Our target is a response regulatory domain-containing protein from Chloroflexota: MTEKPIALIIEDDSDQAEIFTQALRQAGYETHTSYDGKDGLKCIRELRPHIVILDLHLPFLQGDEILKIVRQDPEIKDTKIILATANPQWAEPLREESDLVLIKPVAFGQLQILATRLLSDKSLR

Our starting design is an 82-residue minibinder: MTREEMVKLFDELSKKYDLEAYIKRLDDLDKTPFDIHMLQTEFVLEAYDDIYDKAGGNMELVARVIHEFWELMDDLFYEYLQ

Predicted structure:
């Protein structure tokens, strides 16, 4: 029996989080949701997800700060992180630290297709 | 790849994989947003290898092309609806 890979969604907007959740479930992931950056970082450490969908605009601890913390922690530095942002200028300096950057609005099918390819091919590095 | 090049690729792949046939399948469905997304997703999945090859295996570029395709498909699907 193959265990489902875990996807963590870190997004403070519940409607957006639901779209990401449904897309990742369709791609075959077991999903978990954090609505702020502090809980999100805790969940990365506790769940060790296969992939994280990380919004840059978050209360308490912003997505760019989470990304830096993850990449500096040897236990979780290889976590696959997809950034989602409405602000491409903010994401530009972070591209080298993330695995993929998606510019909002992100269509349900767009995320489903990309996340499915991550499972089958590891073409996202 | 420029947006103009992405639009040309969209036109090419729409002809190759018959996007109009995907759109016309709406006639047999309830025409919900889910139905539209399902058909759009099926088209992009069929065209995925062509997109990946044109992007040279660059996943950032693949993601941008798919984003552009979705905007173009939305225009066509919603024009088709009465």
């Amino acid at each position: 029996m193959t265990e489902k890979p875990i996807a963590l969604i870190i997004e403070d907007d519940s409607d957006q989080a639901e779209i990401f959740t449904q897309a990742l479930r369709q791609a075959g992931y077991e999903t978990h949701t954090s609505y702020d950056g502090k809980d999100g970082l805790k969940c990365i450490r506790e769940l060790r997800p296969h992939i994280v969908i990380l919004d840059l605009h978050l209360p308490f601890l912003q997505g760019d700060e989470i990304l830096k913390i993850v990449r500096q922690d040897p236990e979780i530095k290889d976590t696959k992180i997809i950034l989602a942002t409405a602000n491409p200028q903010w994401a530009e300096p972070l591209r080298e630290e993330s695995d993929l950057v998606l510019i909002k609005p992100v269509a349900f099918g767009q995320l489903q297709i990309l996340a499915t390819r991550l499972l089958s091919d590891k073409s996202l590095r | 790849m420029t947006r103009e090049e992405m639009v040309k690729l969209f036109d090419e792949l729409s002809k190759k994989y018959d996007l109009e046939a995907y759109i016309k399948r709406l006639d047999d469905l309830d025409k919900t947003p889910f139905d539209i997304h399902m058909l759009q997703t099926e088209f992009v999945l069929e065209a995925y290898d062509d997109i990946y090859d044109k992007a040279g295996g660059n996943m950032e570029l693949v993601a941008r092309v798919i984003h552009e395709f979705w905007e173009l498909m939305d225009d066509l699907f919603y024009e088709y609806l009465q």

The site includes a helical stretch of the target from Phe108 to Leu118, a strand carrying Leu100, Leu102 and Ile103, and nearby Arg95. Every structure and binding effect here is computed, and none is measured. Each candidate changes the binder and is compared with the working design, the best so far.

## Candidate 1

We begin with Met59→Phe/Ala63→Lys, in binder helix 4. The starting design has no reliable placement on the target, so we have no old contacts to consult. The predicted hold is looser. The candidate is just as hard to place, leaving the loss unexplained.

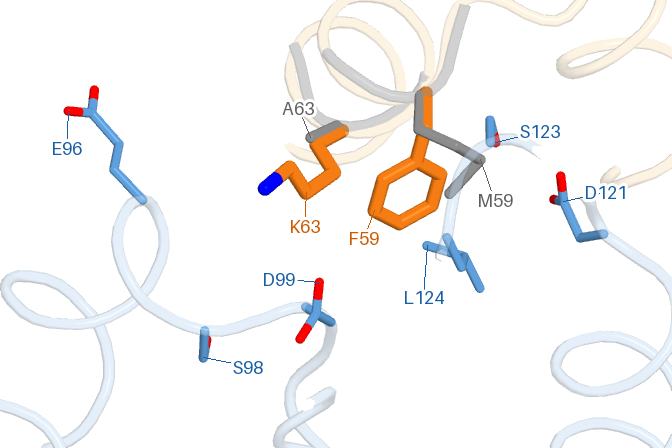
Met59→Phe/Ala63→Lys near target Asp99 and Leu124, with the old binder overlaid on the new pose, old side chains gray, new ones orange and target residues blue. These views use one predicted model apiece and draw its polar contacts as dashes; the discussion ignores those that don't recur across predictions.

## Candidate 2

Leu45→Ile/Glu60→His/Ala63→Leu spans helices 3 and 4, again without known contacts. With these changes, the target is expected to find the binder a looser partner. No dependable pose emerges to tell us why.

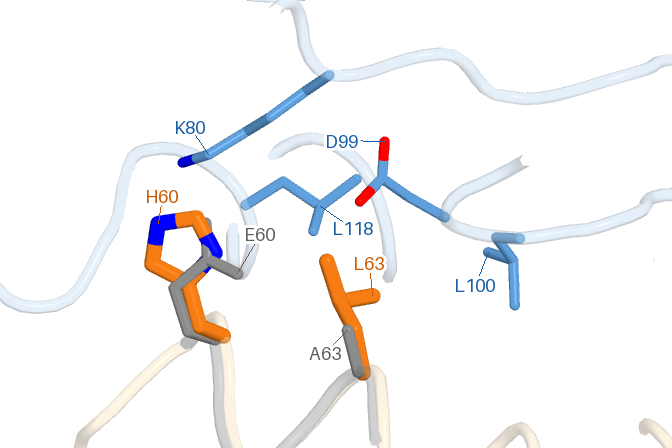
Ala63→Leu/Glu60→His near target Asp99, Leu100 and Leu118, old binder overlaid on the new pose.

## Candidate 3

Val44→Ile/Tyr48→Leu alters two helix 3 residues whose partners are unknown. Relative to the working design, this weakens the modelled association. An aromatic ring is gone, but the placement is too uncertain to blame that.

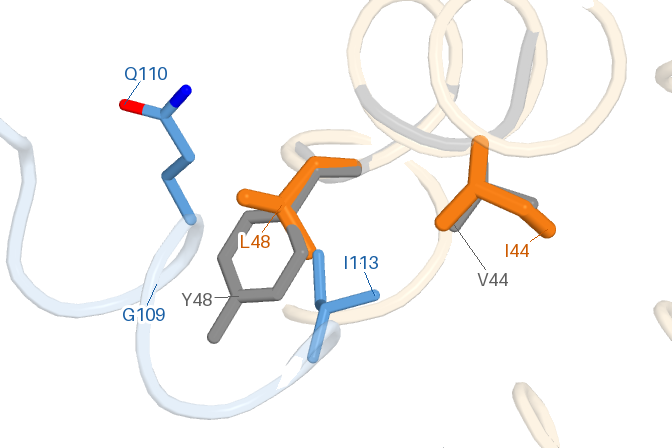
Val44→Ile/Tyr48→Leu near target Gly109, Gln110 and Ile113, old binder overlaid on the new pose.

## Candidate 4

Met59→Ile/Glu60→Ala replaces two helix 4 neighbors, neither with established contacts. The predicted effect on the hold? Looser. We have removed a negative charge, but still lack an interface to interpret.

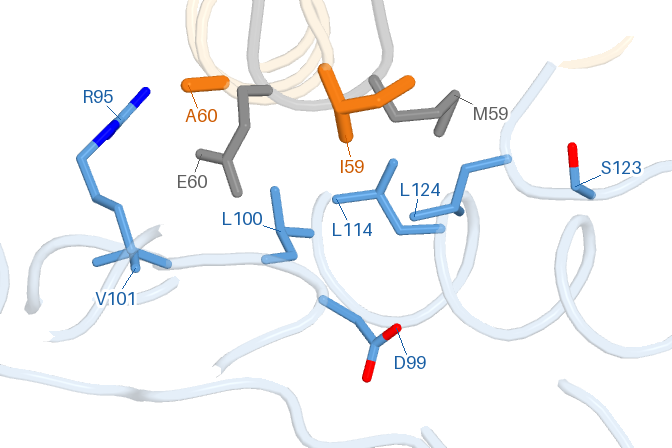
Met59→Ile/Glu60→Ala near target Arg95, Leu100 and Leu124.

## Candidate 5

Asp28→Glu/His67→Gln touches helices 2 and 4, where we cannot yet assign partners. The target is predicted to find this much the same partner. Docking remains uncertain, and we keep the starting design.

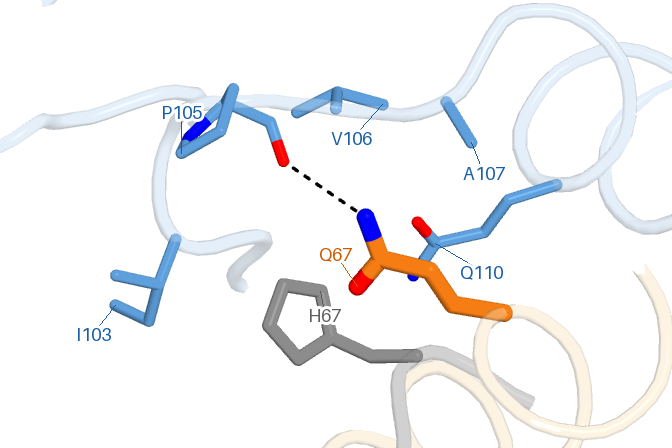
His67→Gln near target Ile103, Pro105 and Gln110.

## Candidate 6

Leu45→Glu/Glu79→Asp adds an acid to helix 3 and shortens one in helix 4. Neither old residue has known contacts. The computed association strengthens, and this becomes the working design.

Now we have a credible pose. Glu45 lies against target Ile113 and forms a salt bridge with Arg117, while Asp79 makes no lasting contact. Glutamate plausibly suits this spot because its stem covers a hydrophobic residue while its tip reaches a positive charge, though it is not tested alone.

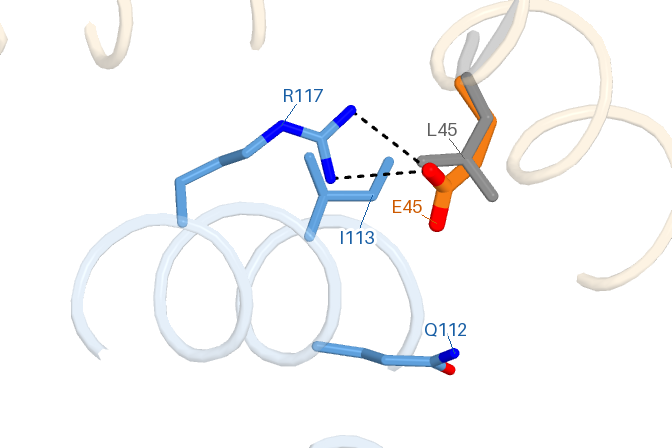
Leu45→Glu near target Gln112, Ile113 and Arg117.

## Candidate 7

Next is Tyr48→Phe/Glu60→Asp. Tyr48 rests on target Ile113 and Arg117, and Glu60 pairs with target Arg95. The predicted hold is neither appreciably tighter nor looser, so we leave these changes behind.

Both replacements keep those contacts. Binder Asp49 also gains a salt bridge to Arg117, and Ala63 a backbone hydrogen bond to Gln110. The tyrosine hydroxyl and the acid's exact length seem dispensable.

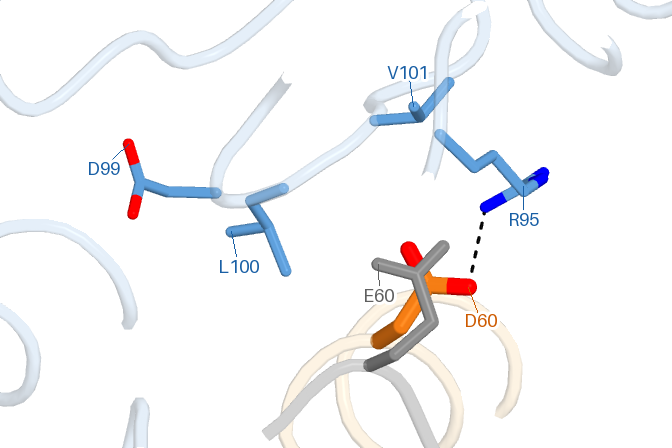
Glu60→Asp near target Arg95, Leu100 and Val101.

## Candidate 8

Tyr48→Glu/Trp70→Ser replaces the ring on target Ile113 and Arg117, along with a tryptophan spanning Ala107, Gly109, Gln110 and Ile113. The target is expected to find this a far looser partner. The pose becomes unreliable, probably because two small polar residues cannot cover the surface those rings did.

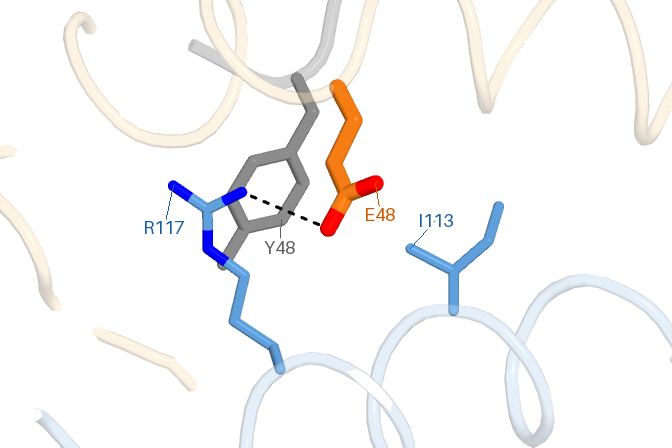
Tyr48→Glu near target Ile113 and Arg117.

## Candidate 9

In His37→Asp/Tyr48→Gln, both in helix 3, the histidine only grazes target Ala107, while the tyrosine covers Ile113 and Arg117. The modelled association strengthens greatly, and we carry both changes forward.

Asp37 meets target Phe108 and hydrogen bonds to the Gly109 backbone. Gln48 lies along Arg117 and hydrogen bonds to it. Binder Asp49 takes over the Arg117 salt bridge from Glu45, and Tyr52 and Met59 also reach that arginine. Gly109 sits near the start of a helix, where exposed backbone amides welcome an acid, so Asp37 may be an anchor. We cannot divide the credit, however.

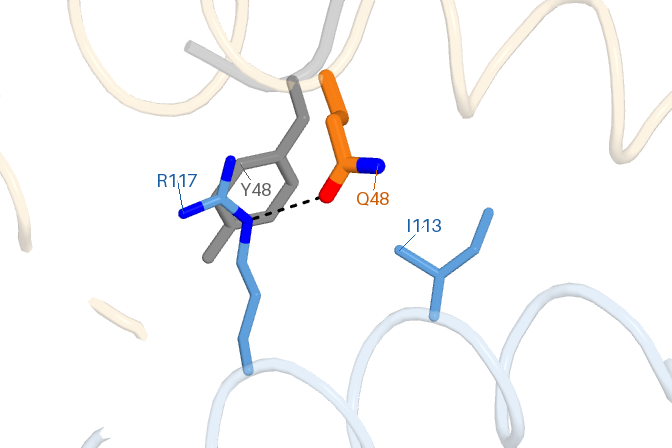
Tyr48→Gln near target Ile113 and Arg117.

## Candidate 10

Consider Glu45→Gln/Glu60→Tyr/Ala63→Lys. Glu45 touches target Ile113. Glu60 pairs with Arg95 and contacts Leu100 and the Val101 backbone, while Ala63 nestles against Leu100 and Leu114. The predicted hold is much looser, with no trustworthy pose. Losing two acids near arginines could contribute, as could pushing lysine between leucines.

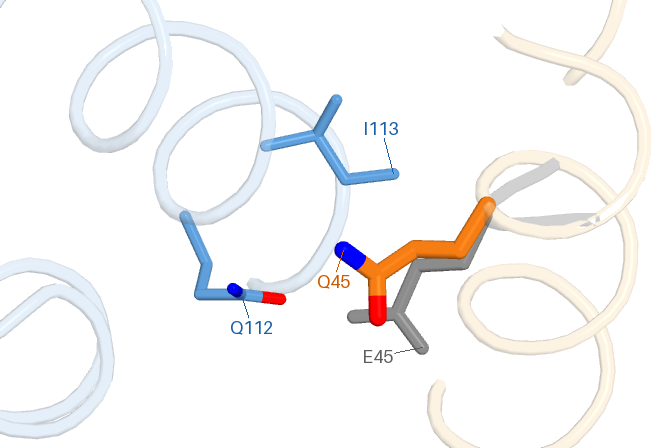
Glu45→Gln near target Gln112 and Ile113, overlaid on the earlier pose.

## Candidate 11

Ala63→Tyr/Trp70→Ala enlarges the residue facing target Leu100 and Leu114 and shrinks the one spanning Ala107 to Ile113. The target is expected to find this a much looser partner.

Tyr63 reaches Leu102 and Leu114 and hydrogen bonds to the Ile103 backbone. But Ala70 only brushes Gln110, and binder Asp37 loses its bond to Gly109. The new contacts apparently cannot make up for those lost.

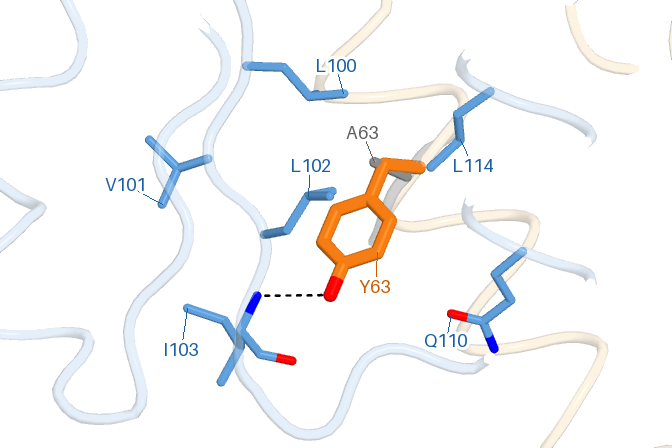
Ala63→Tyr near target Leu102, Ile103 and Leu114.

## Candidate 12

Val44→Leu/Asp49→Trp changes a contact with target Ile113 and a salt bridge to Arg117. The computed association weakens sharply, and the binder no longer docks convincingly. Extra bulk may crowd helix 3 against the target, or the missing charge may matter.

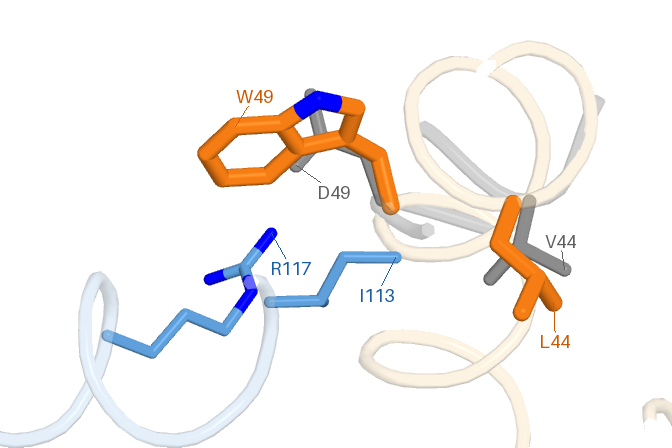
Val44→Leu/Asp49→Trp near target Ile113 and Arg117, overlaid on the earlier pose.

## Candidate 13

Now take Thr41→Val/Ala63→Ile/Trp70→Asn. Thr41 sits on target Gly109 and Ile113, Ala63 on the two leucines, and Trp70 across its broad patch. The predicted effect on the hold? Far looser, with no settled pose. Losing tryptophan is again a suspect, though the other changes may share responsibility.

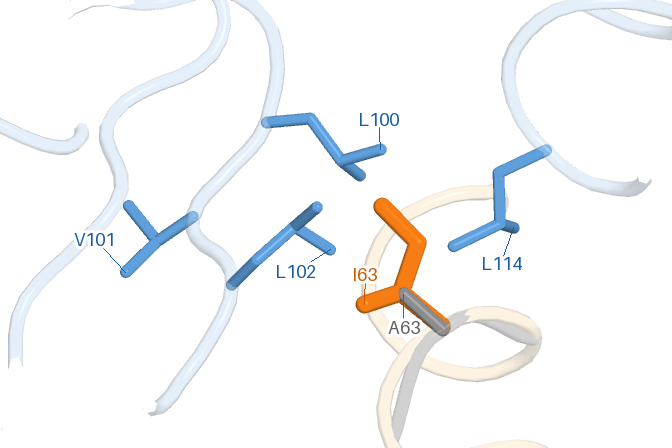
Ala63→Ile near target Leu100, Leu102 and Leu114, overlaid on the earlier pose.

## Candidate 14

Asp37→Gln/Val62→Arg replaces the acid at target Phe108 and Gly109, and a helix 4 valine that skims Leu114. The target is predicted to find this a far looser partner, and the placement becomes doubtful. Longer, neutral glutamine may fit the helix start poorly, and arginine brings charge toward a hydrophobic surface.

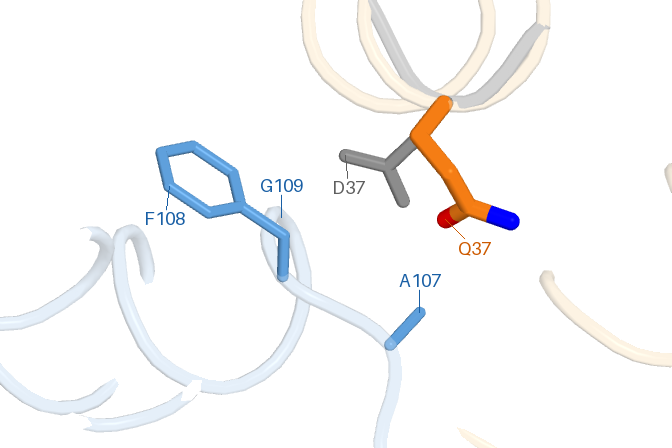
Asp37→Gln near target Ala107, Phe108 and Gly109, overlaid on the earlier pose.

## Candidate 15

In Glu42→Ala/Gln48→Tyr/His67→Gln, Glu42 of helix 3 has no persistent partner, Gln48 bonds to target Arg117, and His67 leans on Ile103. The modelled association strengthens, giving us a new working design.

Ala42 makes no steady contact either. Restored Tyr48 covers Ile113 and Arg117, although binder Asp49, Tyr52 and Met59 let go of that arginine. Gln67 hydrogen bonds to the Ile103 backbone. The ring or that bond could explain the gain, though Gln67 brought no clear benefit in candidate 5, before the binder had a pose. Doing well without Gln48 also suggests that Asp37 mattered more in candidate 9.

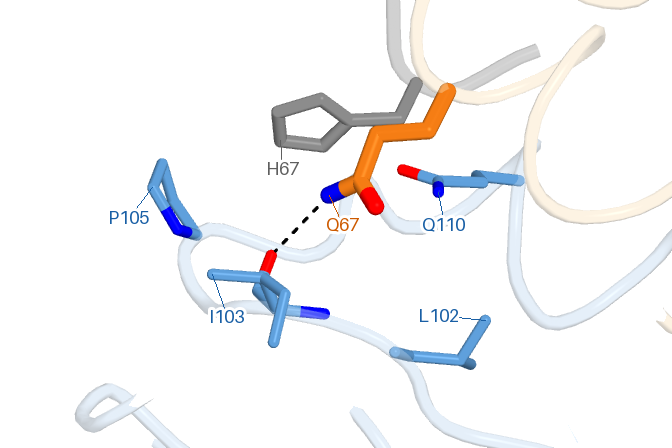
His67→Gln near target Leu102, Ile103 and Pro105.

## Candidate 16

Asp37→Asn/Tyr48→His alters the hydrogen bond partner of target Gly109 and the ring on Ile113 and Arg117. The predicted hold is much looser.

Asn37 keeps the bond and touches Phe108, while His48 retains only Arg117. Minding the bond alone is evidently not enough: the lost charge, the reduced cover on Ile113, or both may be costly.

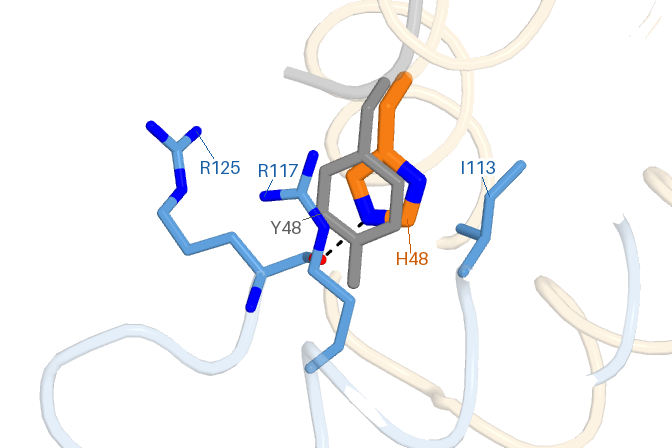
Tyr48→His near target Ile113, Arg117 and Arg125.

## Candidate 17

Arg64→Ala/Gln67→Arg removes a helix 4 positive charge close to target Arg95 and replaces the glutamine bonded to Ile103. The target is expected to find this an essentially unchanged partner, so the working design stays.

Ala64 has no steady contact, and Arg67 keeps the backbone bond while also resting on Ile103. Relieving the repulsion looks helpful, but these contacts do not explain why no gain follows.

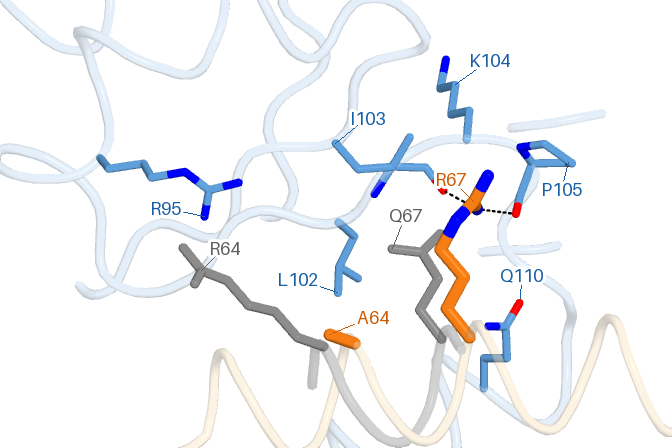
Arg64→Ala/Gln67→Arg near target Arg95, Ile103 and Gln110.

## Candidate 18

Asp37→Phe/Met59→Asp/Trp70→Thr changes the residues on the target's Gly109 backbone, Leu124 and the Ala107 to Ile113 patch. The computed association weakens greatly, leaving no reliable pose. Phenylalanine cannot make the side-chain hydrogen bond, aspartate is a poor match for leucine, and threonine covers little, so all three may contribute.

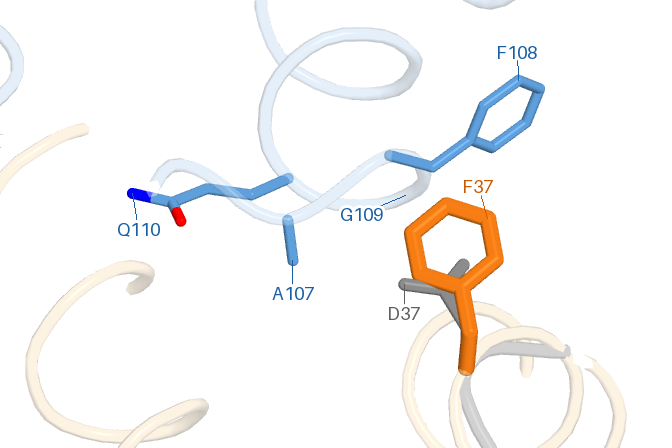
Asp37→Phe near target Phe108, Gly109 and Gln110, overlaid on the earlier pose.

## What this target wants

The best design is candidate 15: MTREEMVKLFDELSKKYDLEAYIKRLDDLDKTPFDIDMLQTAFVEEAYDDIYDKAGGNMELVARVIQEFWELMDDLFYDYLQ

It carries His37→Asp/Glu42→Ala/Leu45→Glu/His67→Gln/Glu79→Asp. It is predicted to bind far better than the start, through a confidently modelled interface.

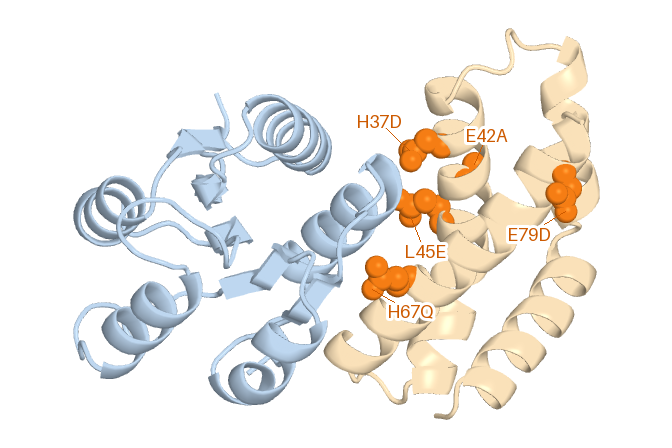
The final complex, target pale blue and binder pale orange, with side chains that differ from the start as orange spheres.

On binder helix 3, the predictions favor aspartate at 37 for the target's Gly109 backbone, and glutamate at 45, which lies on Ile113 and once more pairs with Arg117. Compact Thr41 and Val44 also cover Ile113. Position 48 suits a ring spanning Ile113 and Arg117, though glutamine is tolerated.

On helix 4, they favor tryptophan at 70 across the Ala107 to Ile113 patch, a small residue at 63 against Leu114, and an acid at 60 for Arg95. Glutamine or arginine at 67 can bond to the Ile103 backbone, and Met59 supplies a hydrophobic contact with Leu124.

The predictions argue against shrinking Trp70, enlarging Ala63, or giving up the acids at 37 and 60. Each of those changes comes with others, so these are recurring patterns rather than isolated effects.